A histidine in a loop of the DUF4160 domain-containing protein marked the site examined here. Preceded by an arginine and an aspartate, and followed by an alanine and two prolines, it lay where charged surface met nonpolar surface. The binder was a nanobody (VHH), numbered sequentially rather than by an antibody scheme.

Target sequence: MPTIALFFGMVVQMYWRDHAPPHFHVFYQGYEGSIAIETGELIAGNLPKTAKRLLRDWTATHRTELLENWDRGRLQMPFNSIQGADYDD

Starting nanobody: QVQLQESGGGLVQPGGSLRLSCAASGFLDGVLEMSWVRQAPGEGREWVSSIFLESDLIFYAKSVKGRFTIARDNVKNTLYLLMDSLKSDDTAVYYCAKYPGLGPGAPESWGQGTQVTVSS

The two are predicted to dock like this:
């Protein structure tokens, strides 16, 4: 299952055997973008400013979990779910 | 359509420097990312560095960060890898690659590679 987090209408996905640098994909309100795990910056696609800022902060908070999922994807292991920015919902 | 040709490899002593070039024979519009990847004898391919062409964001593998610099010349349509402080572990065939997108199964294209040998 490629979805690893869902919050504020953002669908965060990772894929097996994706190529470096380590990253994840985000789908939001018809936008699609990819975020580098090391920096939290958009490296592909397009996302609204507020989504980018929120994802940068979320990435910084969960970087270790995201990097573990990256490694799991390289090994074709099931991904762990990661707590969203709205984890009380 | 776009062909990649690497050059600039050679034999160097440890601590030495080399500049690799990757000439693209076509347009780079629509290419999202270019990268350097290397393969040592008997090993799988190891990612070295990437540059994202729209944003100019640059990333390095931990093993080369601080020693290698990726750069490009938009006029010559050429990607470079400036390698300093070379070690025997850097011995490999170096390839450049281009990617039109991110995700599993995205098409990639490789050059023929250039040999870098760091001899003690």
């Amino acid at each position: 299952m490629p979805t690893i987090a869902l919050f504020f209408g953002m669908v965060v996905q990772m894929y097996w055997r994706d190529h470096a640098p380590p990253h994840f994909h985000v789908f939001y309100q018809g936008y699609e973008g990819s975020i580098a795990i090391e920096t939290g910056e958009l490296i592909a696609g397009n996302l609204p400013k507020t989504a980018k800022r929120l994802l940068r902060d979320w990435t910084a908070t969960h970087r270790t979990e995201l990097l573990e999922n990256w490694d799991r994807g390289r090994l074709q292991m099931p991904f762990n779910s990661i707590q969203g920015a709205d984890y009380d919902d | 359509q776009v062909q990649l040709q690497e050059s600039g490899g050679g034999l160097v002593q440890p601590g030495g420097s080399l500049r690799l070039s990757c000439a693209a024979s076509g347009f780079l519009d629509g290419v999202l990312e270019m990268s350097w990847v290397r393969q040592a004898p008997g090993e799988g391919r190891e990612w070295v560095s990437s540059i994202f062409l729209e944003s100019d964001l640059i990333f390095y593998a931990k093993s080369v960060k601080g020693r290698f610099t990726i750069a490009r010349d938009n006029v010559k349509n050429t990607l470079y890898l400036l390698m300093d402080s070379l070690k025997s572990d850097d011995t490999a065939v170096y390839y450049c690659a281009k990617y039109p997108g991110l995700g599993p199964g995205a098409p990639e294209s490789w050059g023929q590679g250039t040999q870098v040998t760091v001899s003690s």

All structures and effects on binding were computed with a model, and none was measured. Each round applied one or two swaps to the best design so far.

## Round 1: Positions 33 and 52

E33→R/F52→V replaced a CDR1 glutamate that hydrogen-bonded to target H19 and a CDR2 phenylalanine that rested on target P21 and I43. The predicted consequence for complex formation was a large loss. No reliable pose emerged, and the charge reversal could not be separated from the loss of the ring.

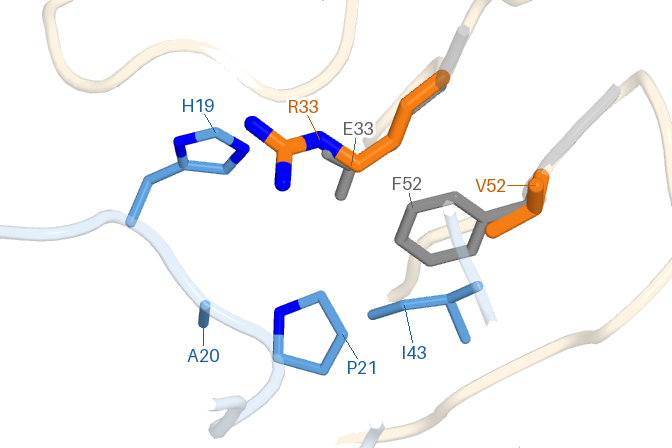
E33→R/F52→V overlaid on the earlier pose near target H19, P21 and I43, with old side chains gray, new ones orange and target residues blue. These views use one predicted model apiece and draw its polar contacts as dashes; only those that persist from model to model count as bonds in the text.

## Round 2: Methionine at 52

F52→M exchanged only the binder's ring against target P21 and I43. With this swap, predicted binding declined. The variant could not be placed confidently, but a flexible methionine plausibly covered that patch less well than a flat ring.

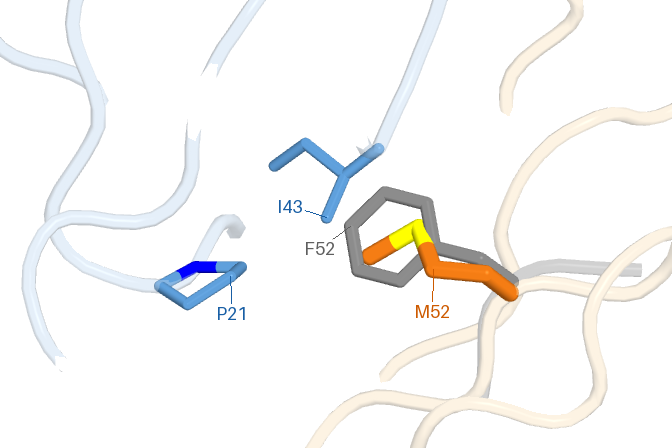
F52→M beside target P21 and I43.

## Round 3: Lysine at 104

P104→K altered a CDR3 proline that lay against target Y15. The swap appeared unfavorable to modelled binding. Its contacts were uncertain, although removing proline may have cost both ring packing and backbone rigidity.

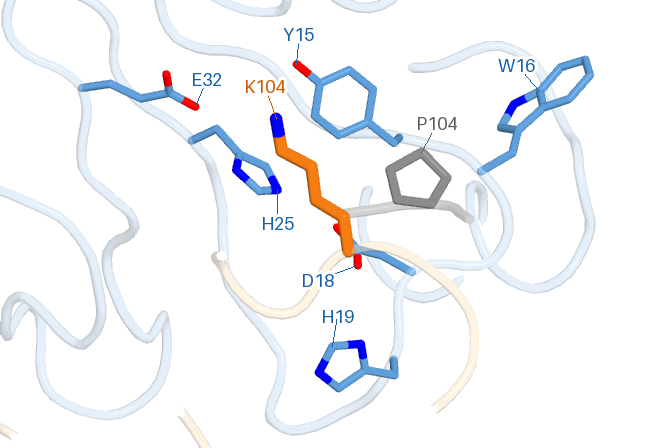
P104→K overlaid on the earlier pose near target Y15, W16 and D18.

## Round 4: Leucine at 52

F52→L put a branched aliphatic residue where the binder's ring had met target P21 and I43. By the model's reckoning, this variant was a much weaker binder than the best design so far. It gave no dependable pose, but the result suggested that hydrophobicity alone was insufficient here.

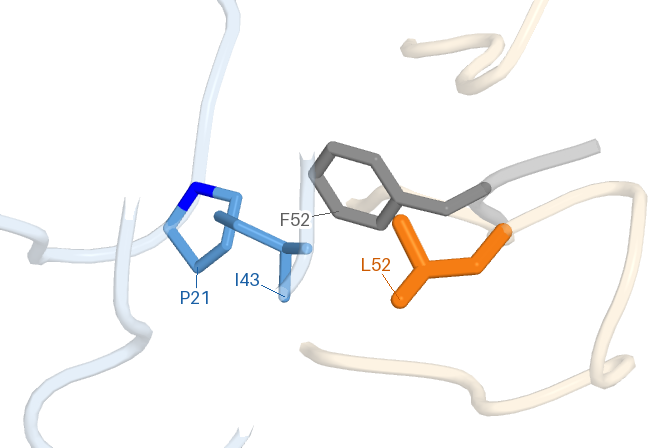
F52→L beside target P21 and I43.

## Round 5: Positions 57 and 59

L57→K/F59→L changed two CDR2 residues: L57 grazed target E41, L42 and I43, whereas F59 sat against target P21, A36 and I43. In predicted binding, the variant fell far short of the best design so far. Its geometry was unresolved, and either the added charge or the missing ring could have been responsible.

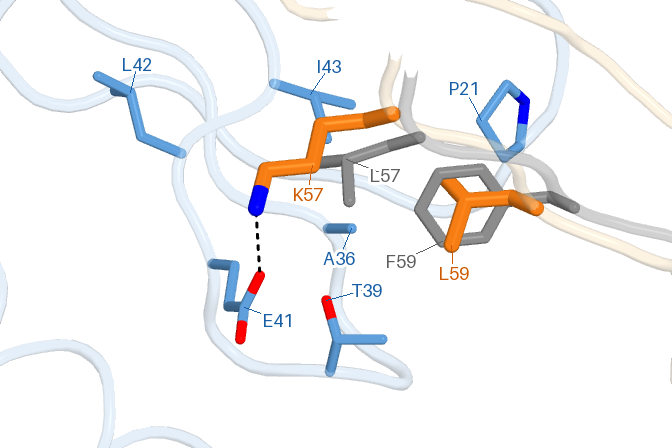
L57→K/F59→L near target P21, A36, E41 and I43.

## Round 6: Isoleucine at 52

F52→I placed a β-branched side chain at the binder's contact with target P21 and I43. The computed effect on complex formation was a loss, with no trustworthy pose. Since methionine, leucine and isoleucine all trailed phenylalanine, the patch seemed to prefer an aromatic face, a common partner for proline.

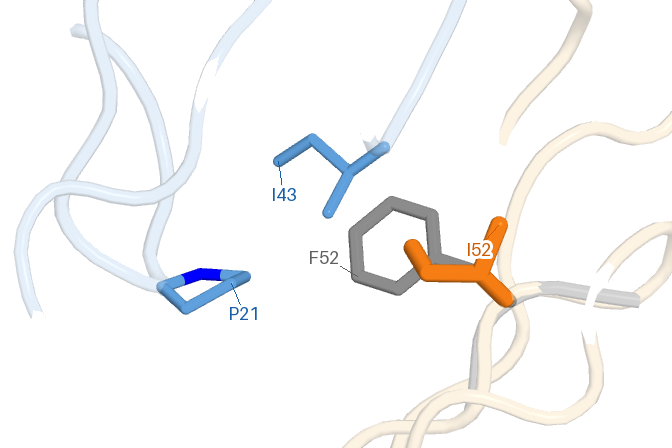
F52→I overlaid on the earlier pose beside target P21 and I43.

## Round 7: Glycine at 99

Y99→G removed a CDR3 side chain that leaned on target H19. Once it was introduced, modelled binding weakened. No pose was secure enough to interpret, but glycine may have left a gap or loosened the loop. The starting nanobody remained the best design so far.

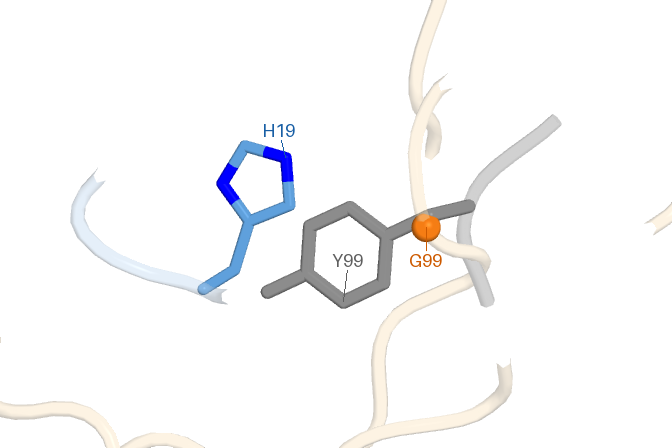
Y99→G beside target H19.

## Round 8: Glutamine at 99

Y99→Q replaced the same binder ring on target H19 with a slimmer, polar side chain. This appeared favorable to predicted binding, and the swap was carried forward.

Binder Q99 lay against target H19 and hydrogen-bonded to both it and target R17. Binder S35 gained a hydrogen bond to the histidine's backbone, and framework V37 came into contact with it. Meanwhile, binder L102 lost touch with the histidine, and binder E33 traded its hydrogen bond for contact with target A20. Removing tyrosine's bulk may have let the target loop settle closer to the framework.

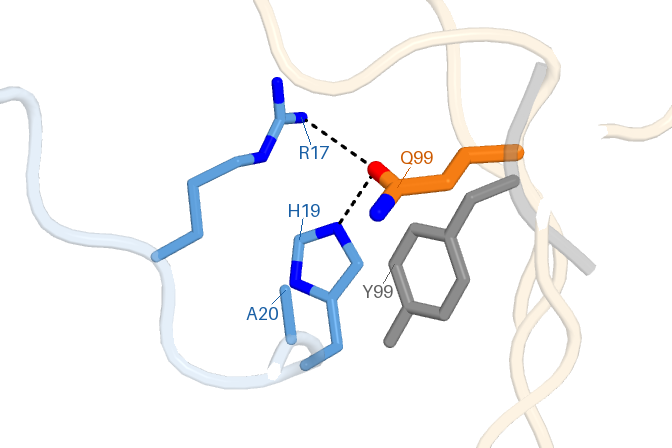
Y99→Q with target R17, H19 and A20.

## Round 9: Alanine at 99

Q99→A removed the binder amide that bonded to target R17 and H19. The model rated this variant a much stronger binder, and it became the best design so far.

Binder A99 only brushed target H19, but binder E33 regained its hydrogen bond and packed against that histidine, while binder S50 bonded to the histidine's backbone. Position 99 thus seemed to serve best by leaving room for other contacts. Glycine's poorer showing suggested that a methyl group was still needed, perhaps to restrain the backbone.

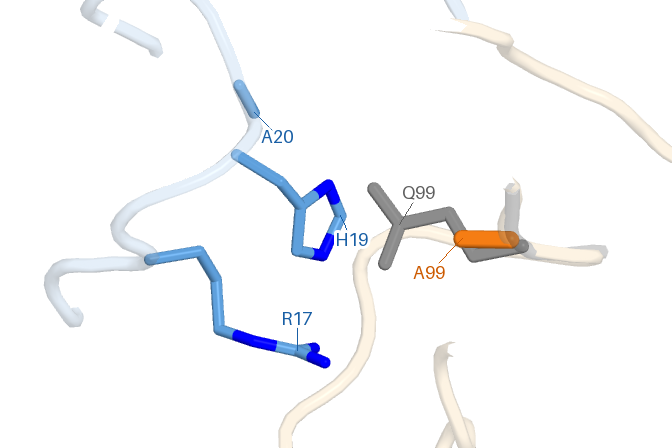
Q99→A with target R17, H19 and A20.

## Round 10: Alanine at 108

E108→A shortened a CDR3 glutamate that formed a salt bridge with target R17, touched target H19 and lay near the like charge of target D18. The variant's predicted binding greatly underperformed that of the best design so far. No convincing pose was obtained, but losing the salt bridge may have outweighed any relief from repulsion in this version of the loop.

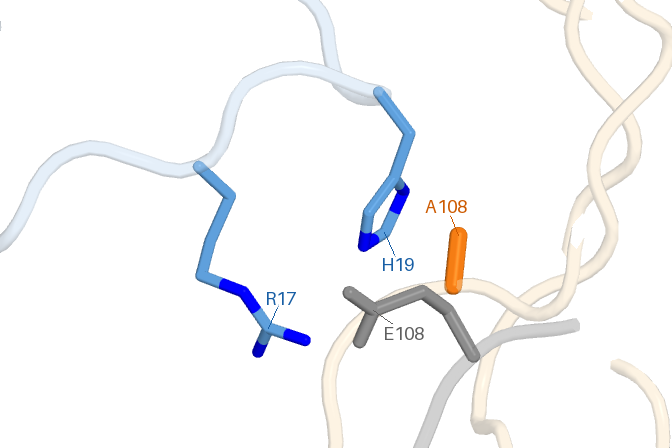
E108→A overlaid on the earlier pose near target R17 and H19.

## Round 11: Glutamine at 104

P104→Q replaced the binder proline, which by then contacted target M1 as well as Y15. The result was a large predicted loss in complex formation. Although the new contacts could not be assigned, lysine and glutamine together suggested that this spot suited a compact, rigid ring better than a long polar chain.

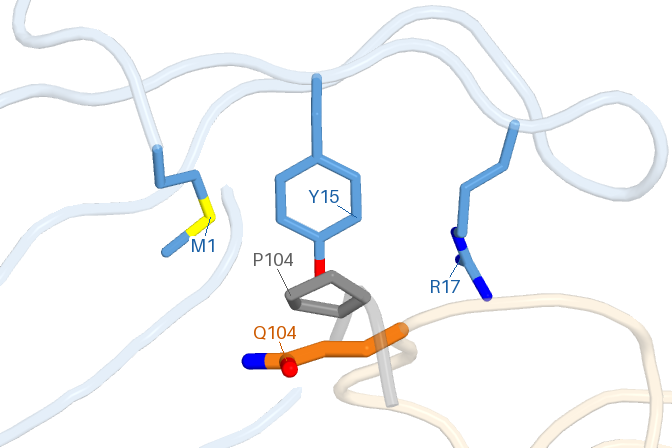
P104→Q near target M1, Y15 and R17.

## Round 12: Positions 100 and 108

P100→T/E108→A changed a CDR3 proline with no persistent target contact, along with the binder glutamate that bridged to target R17. When the pair was introduced, predicted binding improved, and both swaps were kept.

Binder T100 also made no lasting contact, binder A108 still touched target H19, and binder L57 now rested on target E41. Because E108→A alone had been strongly unfavorable, the outcome depended on position 100. The contacts did not explain this, though threonine may have let CDR3 adjust to the missing salt bridge. P100→T was not tested alone.

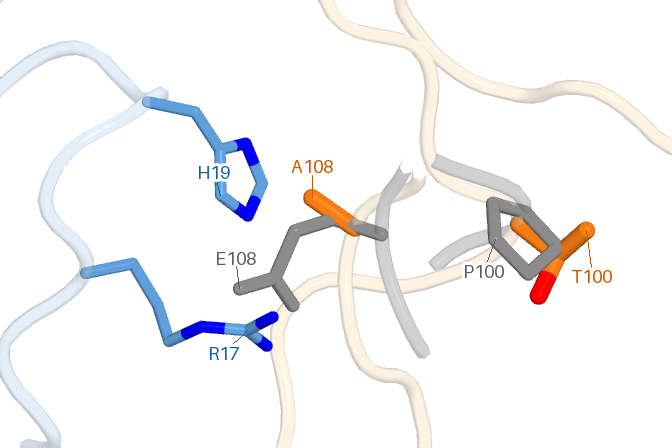
P100→T/E108→A with target R17 and H19.

## Round 13: Methionine at 59

F59→M replaced the binder ring spanning target P21, A36, T39 and I43. The swap seemed detrimental to computed binding. Methionine still reached target P21 and A36 but not T39 or I43. Binder L57 shifted from target E41 to I43, and binder S50 lost its hydrogen bond. The broader ring probably filled this surface more completely.

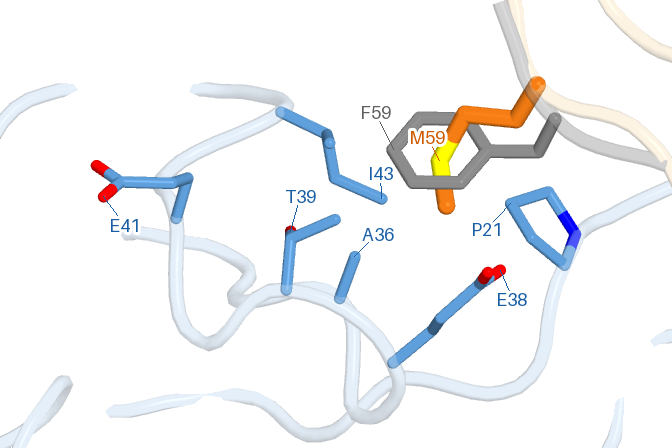
F59→M near target P21, A36, T39 and I43.

## Round 14: Phenylalanine at 33

E33→F replaced the binder glutamate that hydrogen-bonded to target H19 and lay against both it and target A20. By the model's estimate, the variant bound about as well as the best design so far, and it was not adopted. The ring kept both packing contacts without the hydrogen bond, while binder S50 and L57 lost their contacts. Added nonpolar surface may have offset these losses.

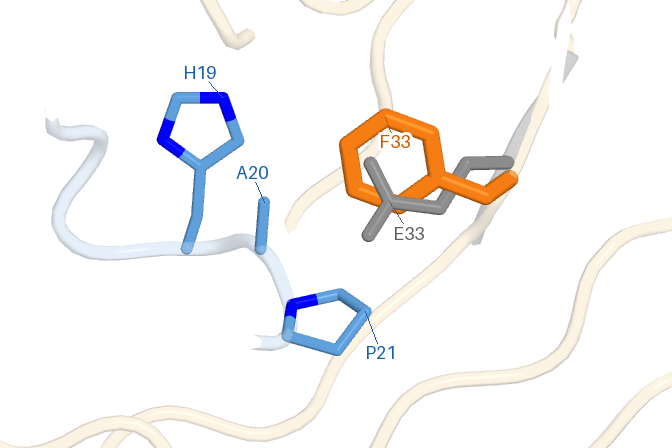
E33→F beside target H19, A20 and P21.

## Round 15: Tyrosine at 50

S50→Y enlarged a CDR2 serine that hydrogen-bonded to the backbone of target H19. Predicted binding lagged far behind that of the best design so far. The model settled on no clear pose, and tyrosine was probably too large for a position so near the target backbone.

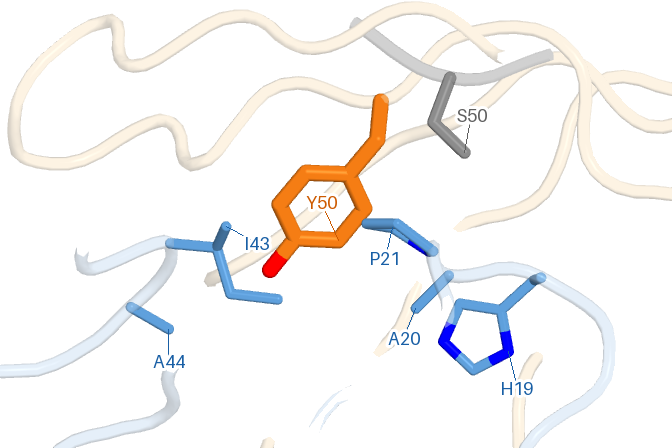
S50→Y near target H19, A20, P21 and I43.

## Round 16: Isoleucine at 35

S35→I removed the CDR1 hydroxyl that also bonded to the backbone of target H19. The modelled consequence for complex formation was a loss. Isoleucine touched the histidine but could not keep that bond, and binder E33 and S50 lost theirs too. Its bulk likely nudged the histidine away from its polar partners.

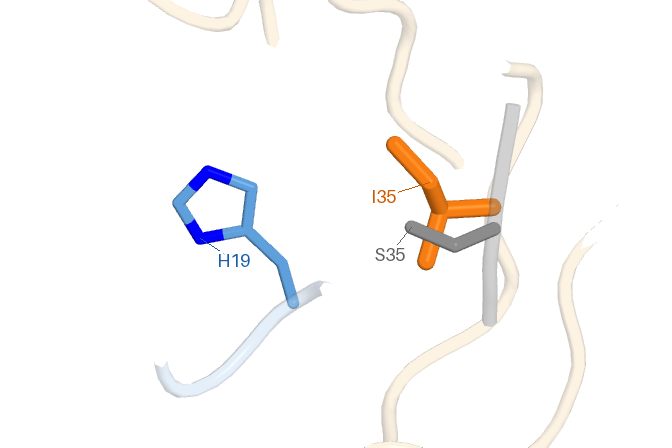
S35→I beside target H19.

## Round 17: Positions 57 and 106

L57→V/A106→W altered the binder leucine resting on target E41 and a CDR3 alanine whose backbone hydrogen-bonded to target R17. With both swaps in place, predicted binding declined. Neither new residue held a stable target contact, and binder E33 lost its hydrogen bond to target H19. Shorter reach at 57, a disturbed loop at 106, or both could have contributed.

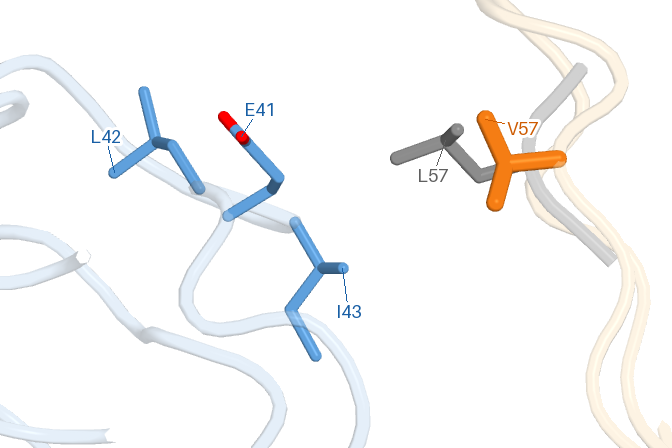
L57→V near target E41, L42 and I43.

## What the predictions favored

The best design overall came from round 12 and carried Y99→A/P100→T/E108→A. It was predicted to bind far better than the starting nanobody.

Final nanobody: QVQLQESGGGLVQPGGSLRLSCAASGFLDGVLEMSWVRQAPGEGREWVSSIFLESDLIFYAKSVKGRFTIARDNVKNTLYLLMDSLKSDDTAVYYCAKATGLGPGAPASWGQGTQVTVSS

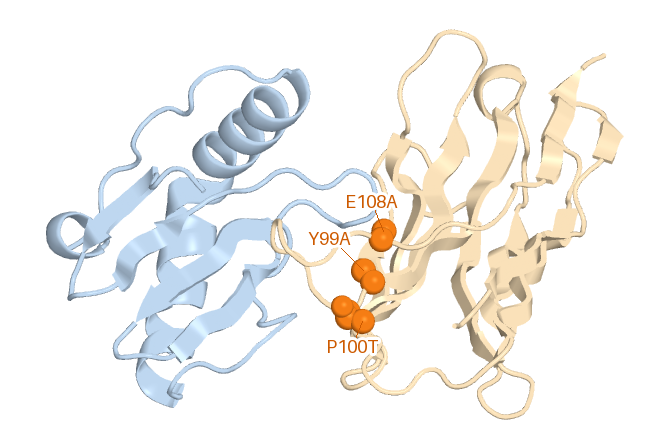
The whole final complex, with the target pale blue, the binder pale orange and side chains that differ from the start as orange spheres.

The predictions favored a close but uncrowded pocket for target H19. In the confidently modelled final complex, binder E33, S35 and S50 supplied its hydrogen bonds, while binder V37, W47, A108 and W110 surrounded it. Alanine was the best residue tried at binder position 99, serine was preferred at 35 and 50, and 33 tolerated phenylalanine.

Beside this pocket, the model preferred aromatic rings at binder positions 52 and 59 over target P21 and I43, and proline at 104 against target M1 and Y15. The CDR3 backbone held target R17, and framework R45 and K65, which were never varied, formed salt bridges with target D18 and E38, respectively.

The binder changes predicted to be worth avoiding were bulk at 35, 50 or 99, glycine at 99, aliphatic substitutes for the two CDR2 rings, and long polar chains at 104. Alanine at 108 was favored only in company with threonine at 100.